The starting design is a 76-residue helical minibinder, modelled against a DUF1971 domain-containing protein from Shewanella.

Starting design: HEEDKYFNLDDPADREFFGGFSRSQRRSIARDIKRIFRRNKSMNRAYQEIMRVLKRKYGATRDEGNYFFTYLFIAF

Target: MSFVPKGYVKCKKTPVFSEQDMPAIYRERHFTRPGVYEQIHVIQGELMFFGYLDKLGEVNREVRLGANETAISHPGYWHSIKPLTPDTRFEIHFFIKPEGPVEQA

Predicted starting complex, target first:
Amino acid sequence: MSFVPKGYVKCKKTPVFSEQDMPAIYRERHFTRPGVYEQIHVIQGELMFFGYLDKLGEVNREVRLGANETAISHPGYWHSIKPLTPDTRFEIHFFIKPEGPVEQA
Amino acid sequence: HEEDKYFNLDDPADREFFGGFSRSQRRSIARDIKRIFRRNKSMNRAYQEIMRVLKRKYGATRDEGNYFFTYLFIAF
């Protein structure tokens, strides 16, 4: 069970995707940018989320998501997704922790 | 300056992914990616164009292009 930590705020979301119009990278093994949490939110259909130990490591997590379910990818986490039905629709929300007010050097 | 805020080469992951590009190249790549996002309503078309431009103009590998895409999408 994964949650976006306290203090993180949503900074962006993708359009709603289908299998046909999602960027190809999302179904390939890729990573979540350091400092960011990604929430994969399934709107309808079914989608598999795969988590990996690293770029070349074994699958260490498989989560099947149905409508209104989510999976969280933490910073630096290698993962991929696979829509399981033609009617699957999903979006990805991105969360960051805002910088403090006096951080410029 | 603002382009420099997208990458932190003190972070080992950022250094591994982006350290093979000069600061000038990273700035130019960021400007190109920003323009491509602005001109494309389809995120998949923007992604495809980004990959093509980074390969053609900067010699980026598929992995390198993917790293730039994942880092910069949330900024633009």

The binder sits mainly on its fourth and fifth helices. Helix 4 lies along the target's loop and short helix from Thr14 to Tyr26, while helix 5 reaches target Lys12, Ile25, Phe31, Arg33 and Phe94. All structures and binding effects described here are computed, not measured.

Round 1 tries Y47F in helix 4, where binder Tyr47 rests against target Pro23, Ala24 and Ile25. On a quick computational pass, it seems to hurt binding. No reliable pose emerges, but only the hydroxyl is removed, so a polar group on this ring probably matters.

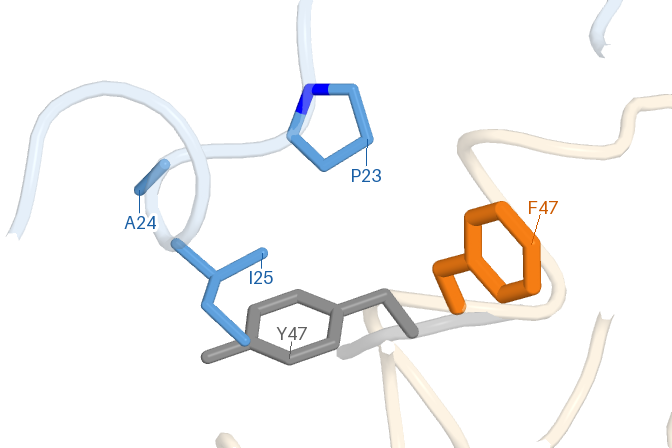
Y47F beside target Pro23, Ala24 and Ile25, with the old side chain gray, the new one orange and target residues blue. These views use one predicted model apiece and draw its polar contacts as dashes; a bond that most other predictions lack is treated as absent in the text.

Round 2 combines F17E, M43K and F76W. Binder Phe17 touches target Phe31, binder Met43 nestles among target Thr14, Pro15, Phe17, Pro23 and Tyr26, and binder Phe76 makes a backbone hydrogen bond to target Lys12. With these substitutions, predicted binding weakens sharply. The binder cannot be placed with confidence. Putting charges at two nonpolar contacts may be costly, though no substitution is isolated.

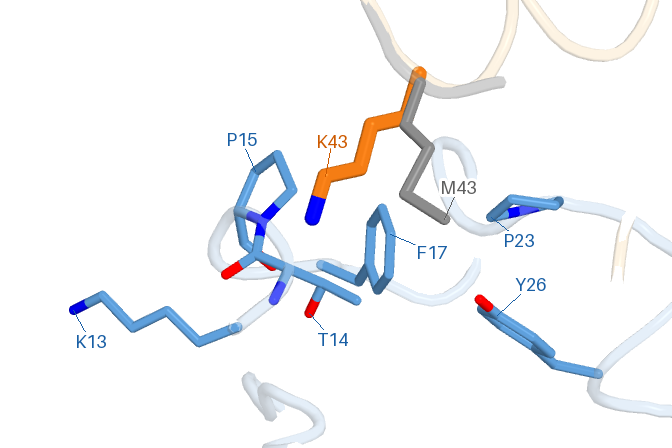
M43K, laid onto the earlier pose, among target Thr14, Pro15, Phe17, Pro23 and Tyr26.

Round 3 makes K5T, Y47M and F76H. Binder Lys5 grazes target Arg33, Tyr47 covers the target's Pro23 to Ile25 stretch, and Phe76 bonds to target Lys12. Swapped into the running best, still the starting design, the trio is predicted to impair binding severely. The pose is uncertain, and losing the ring at position 47 is just one possible cause.

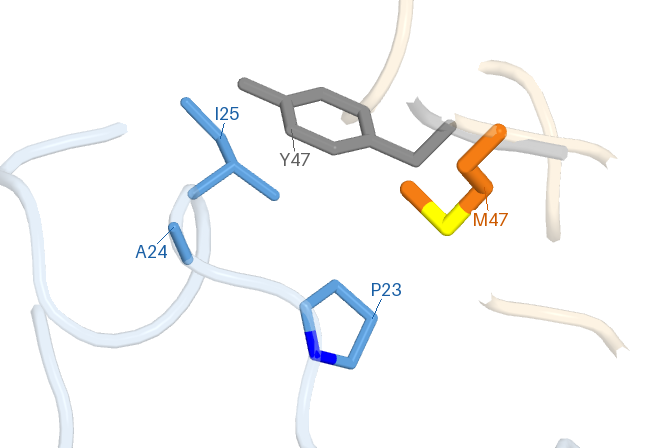
Y47M beside target Pro23, Ala24 and Ile25.

Round 4 tries Y71V in helix 5, where binder Tyr71 lies against target Arg33 and Pro34 and makes a backbone hydrogen bond to that arginine. The binder bearing Y71V is predicted to far outperform the running best, and replaces it. Val71 keeps only the packing against Arg33, but in helix 2, binder Ala13 now meets target Phe31 and Pro34, and binder Asp14 forms a salt bridge with Arg33. The smaller side chain plausibly lets that helix settle closer.

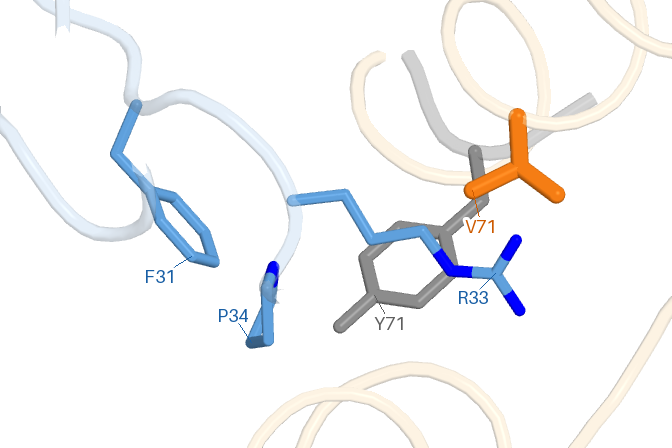
Y71V beside target Phe31, Arg33 and Pro34.

Round 5 makes F73N in helix 5. Binder Phe73 presses against target Lys12, Lys13, Thr14 and Phe94, with a backbone hydrogen bond to Lys12. At first look, the substitution seems to hurt modelled binding badly. There is no dependable pose, but a small polar amide probably cannot cover the surface that the ring does.

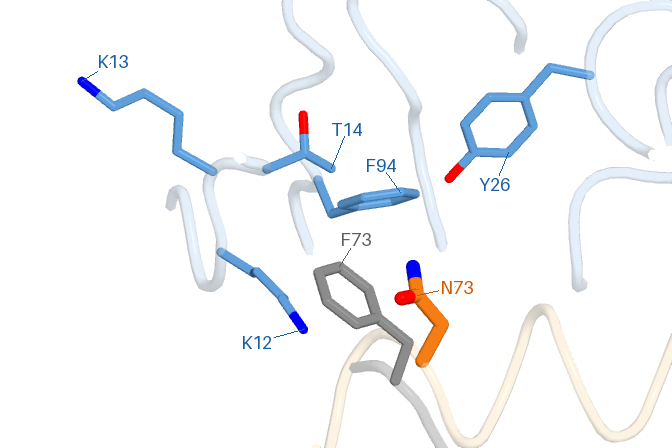
F73N among target Lys12, Lys13, Thr14, Tyr26 and Phe94.

Round 6 tries F18W in helix 2, where binder Phe18 only brushes target Arg33. With F18W, computed binding weakens. Trp18 makes no lasting target contact, so its extra bulk may instead disturb the binder's own packing.

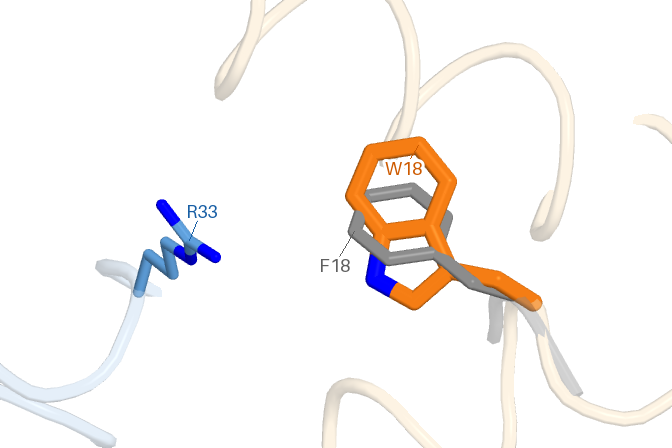
F18W near target Arg33.

Round 7 combines D14Y, F17V and F73Y, altering the binder's salt bridge to target Arg33 and its rings against target Phe31 and Phe94. Placed in the running best, the set greatly impairs predicted binding. Binder Tyr14 meets target Pro34 in place of the salt bridge, Val17 hardly reaches Phe31, and Tyr73 keeps most of the old contacts. Binder Ala13 also loses Phe31, suggesting a loosened helix 2, though the blame cannot be divided.

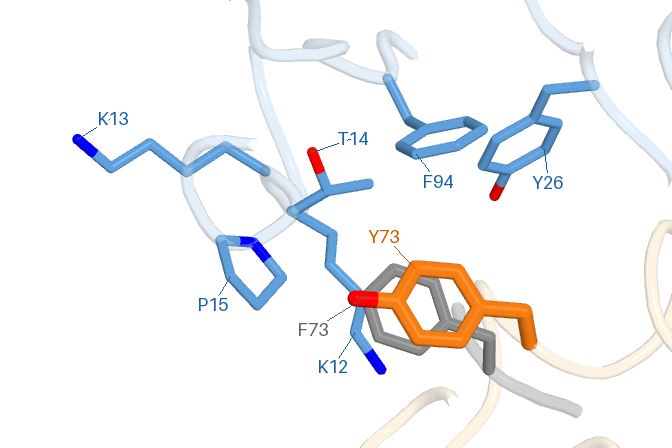
F73Y among target Lys12, Thr14, Tyr26 and Phe94.

Round 8 makes Y47H, at the binder tyrosine covering target Pro23, Ala24 and Ile25. This variant is expected to perform like the running best, and is not kept. His47 still touches Pro23 and Ile25. Like tyrosine, and unlike phenylalanine, histidine offers a ring that can hydrogen bond, which may be why it is tolerated.

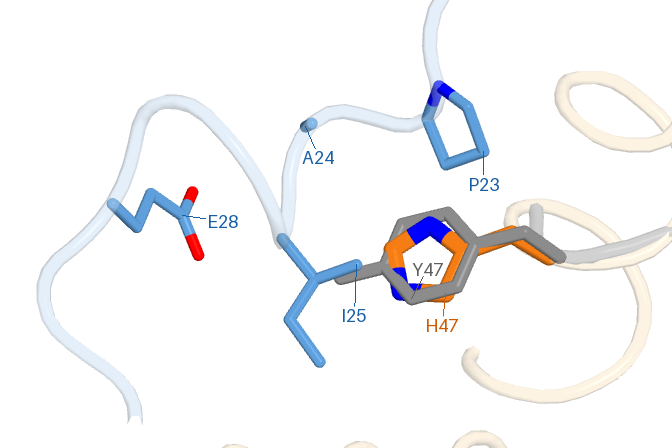
Y47H beside target Pro23, Ala24, Ile25 and Glu28.

Round 9 tries E64Q in helix 5, where binder Glu64 has no stable contact with the target. A quick prediction suggests that it is binding-neutral, and the running best stands. Gln64 also stays clear of the target, so this charge probably matters little.

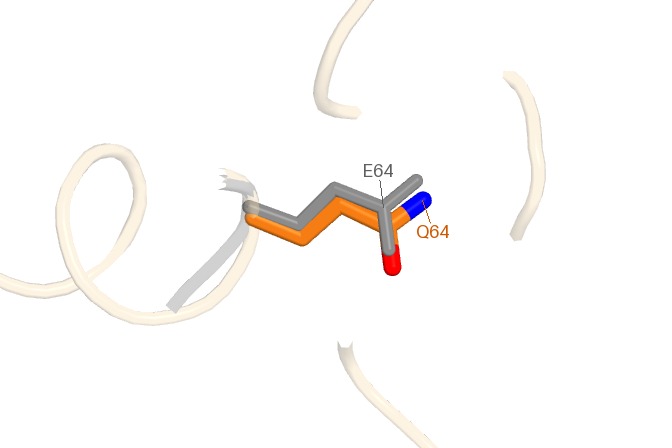
E64Q, with no target residue close enough to draw.

Round 10 makes M43I in helix 4, where binder Met43 now contacts target Thr14, Pro15, Phe17 and Tyr26. With M43I, modelled binding weakens. Ile43 retains target Pro15 and Phe17 but loses the others. Methionine's long, flexible chain likely reaches where a shorter, branched one cannot.

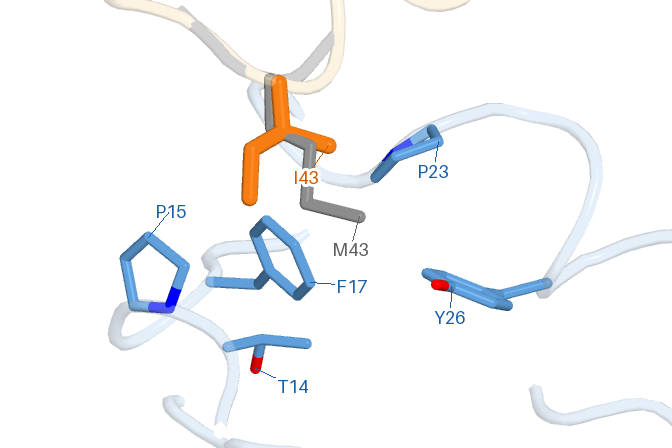
M43I among target Thr14, Pro15, Phe17, Pro23 and Tyr26.

Round 11 tries F76L at the binder's C-terminus, where Phe76 now just skims target Lys12. Swapped into the running best, F76L boosts predicted binding, and it is carried forward with Y71V. Leu76 touches Lys12 just as lightly, but binder Phe17 gains packing against target Trp78, and binder Arg62 against target Glu28. The benefit seems indirect, perhaps from a small shift in seating.

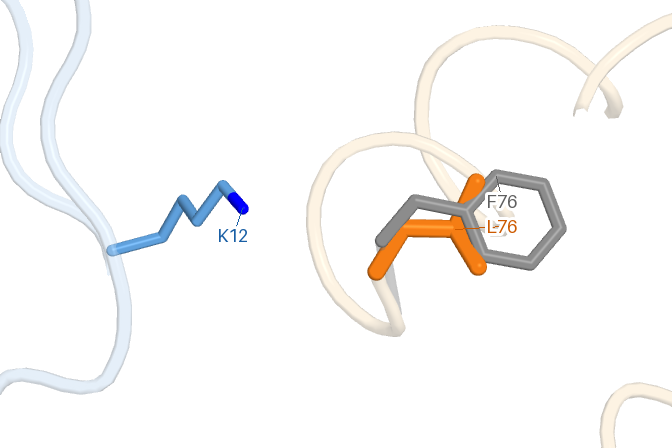
F76L near target Lys12.

Round 12 combines F17Y, N66I and I74F. Binder Phe17 contacts target Phe31 and Trp78, Asn66 lies on target Ile25, and Ile74 fits against target Val36 and Phe94. The binder bearing all three is predicted to fall far short of the running best. No trustworthy pose results. Crowding at position 17 or 74 is plausible, as is a cost from losing the amide at 66.

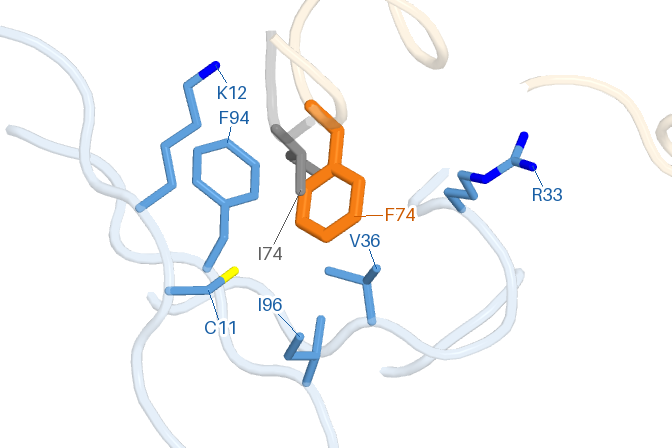
I74F among target Cys11, Val36, Phe94 and Ile96.

Round 13 makes R38K in helix 3, where binder Arg38 has no regular partner on the target. On a first computed look, it seems to hurt binding. Lys38 has no partner either. Elsewhere, binder Asp11 gains target Pro34, and binder Asn44 loses its hydrogen bond to the backbone of target Asp21. These distant shifts do not clearly explain the result.

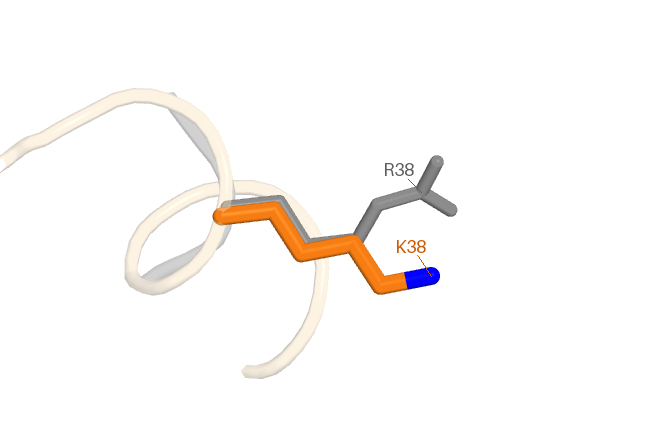
R38K, with no target residue near enough to show.

Round 14 brings N44L, Q48K and the reversion V71Y. Binder Asn44 lies along target Asp21, Met22 and Pro23 and bonds to the Asp21 backbone, Gln48 has no settled contact, and Val71 touches target Arg33. With this set, predicted binding weakens. Leu44 keeps only packing against Asp21, and Lys48 remains unengaged. Tyr71 regains its backbone bond, but the binder loses the Asp14 salt bridge and Ala13's contact with target Pro34. That mirrors round 4, although the change at position 44 may also contribute.

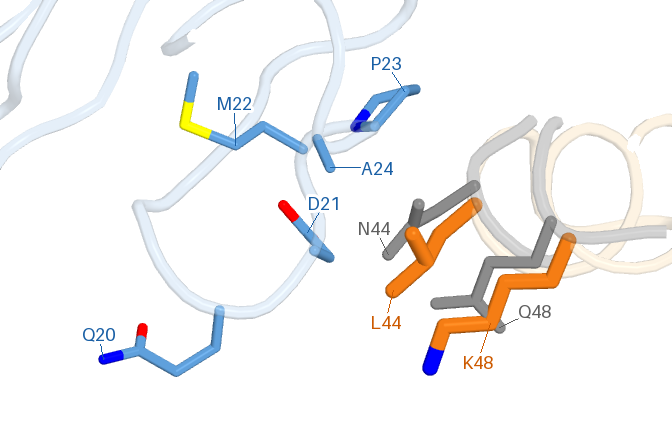
N44L and Q48K near target Asp21, Met22, Pro23 and Ala24.

Round 15 tries R62K in helix 5, where binder Arg62 both leans on target Glu28 and forms a salt bridge with it. Introduced into the running best, R62K impairs computed binding. Lys62 keeps the salt bridge without the packing, and binder Asn44 loses its bond to target Asp21. Arginine's broad, flat end may supply something that charge alone does not.

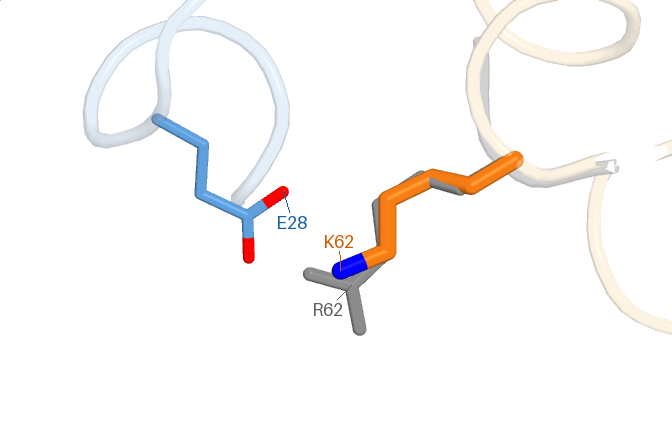
R62K beside target Glu28.

Round 16 makes F73Q, replacing the binder ring that lies on target Lys12, Thr14 and Phe94. The variant is predicted to underperform the running best by a wide margin. Gln73 keeps the backbone bond to Lys12, still touches Phe94 and hydrogen bonds to target Tyr26. However, it no longer rests on Lys12 or Thr14, and binder Met43 loses Thr14 and Tyr26. As with asparagine, an amide seems a poor exchange for aromatic surface.

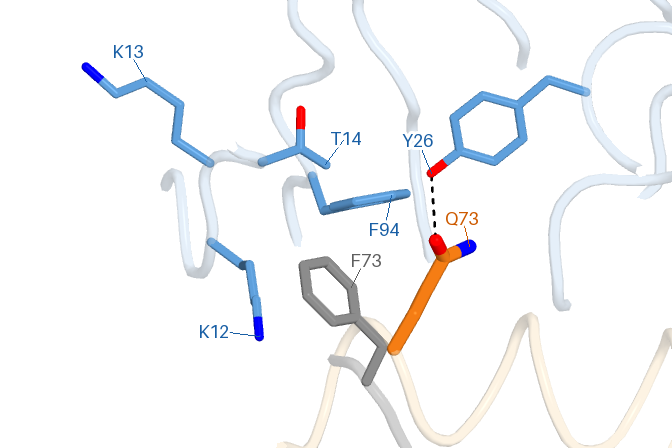
F73Q among target Lys12, Lys13, Thr14, Tyr26 and Phe94.

Round 17 combines Y47R, F73Y and I74R. Binder Tyr47 covers target Pro23 to Ile25 and now hydrogen bonds to the Ile25 backbone, while binder Phe73 and Ile74 share target Phe94. On a quick pass, the combination seems to hurt predicted binding greatly. The pose is unresolved, but both arginines would bring charge to largely nonpolar patches, a likely cost.

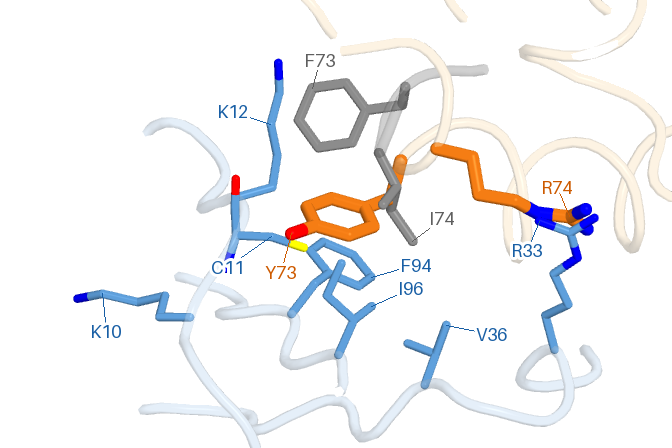
F73Y and I74R, laid onto the earlier pose, near target Lys12, Arg33, Val36 and Phe94.

Round 18 combines D10S, R38K and Y47H. Binder Asp10, in a loop, and Arg38 lack consistent target contacts, while Tyr47 holds target Pro23 to Ile25. With these substitutions, predicted binding improves, and all three are kept. His47 touches Pro23, Ala24 and Ile25 without the hydrogen bond, and Ser10 and Lys38 stay off the target. The shifts elsewhere match those of round 13, so contacts do not explain the gain. Since R38K alone is unfavorable and Y47H is neutral in an earlier background, either D10S or the combination may be responsible.

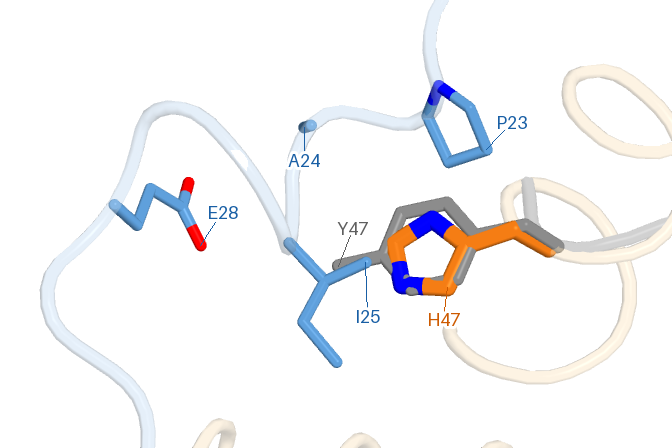
Y47H near target Pro23, Ala24, Ile25 and Glu28.

The best design overall carries D10S, R38K, Y47H, Y71V and F76L. Its interface is confidently modelled, and it is predicted to bind far better than the start.

Final design: HEEDKYFNLSDPADREFFGGFSRSQRRSIARDIKRIFKRNKSMNRAHQEIMRVLKRKYGATRDEGNYFFTVLFIAL

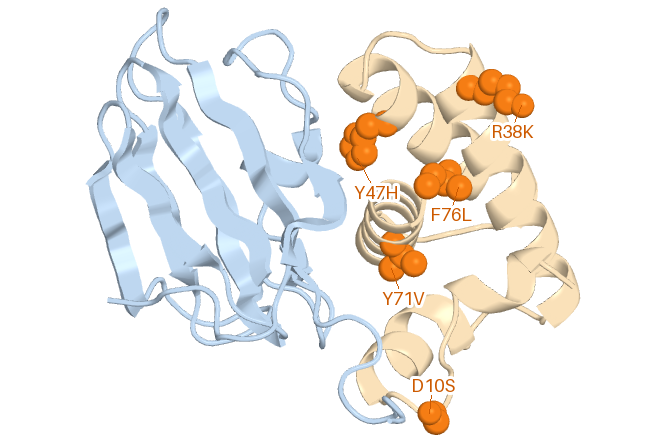
The final complex, with the target pale blue, the binder pale orange and side chains that differ from the start as orange spheres.

Against this target, the predictions favor a binder with well-fitted nonpolar anchors: Phe73 against target Lys12, Thr14 and Phe94, a flexible Met43 reaching target Thr14 and Tyr26, and probably Ile74 against target Val36. Binder position 47 suits a polar ring, tyrosine or histidine, over target Pro23 to Ile25. A compact valine at 71 gives the largest predicted gain, apparently by letting binder Ala13 and Asp14 engage target Phe31, Arg33 and Pro34. Arginine is preferred to lysine at 62, and leucine to phenylalanine at 76. Binder Phe17 and Asn44 look worth keeping, though they are varied only in combinations. The predictions disfavor amides at 73, isoleucine at 43, phenylalanine at 47, added bulk at 18 or 71 and, less certainly, charged side chains on the target's nonpolar patches.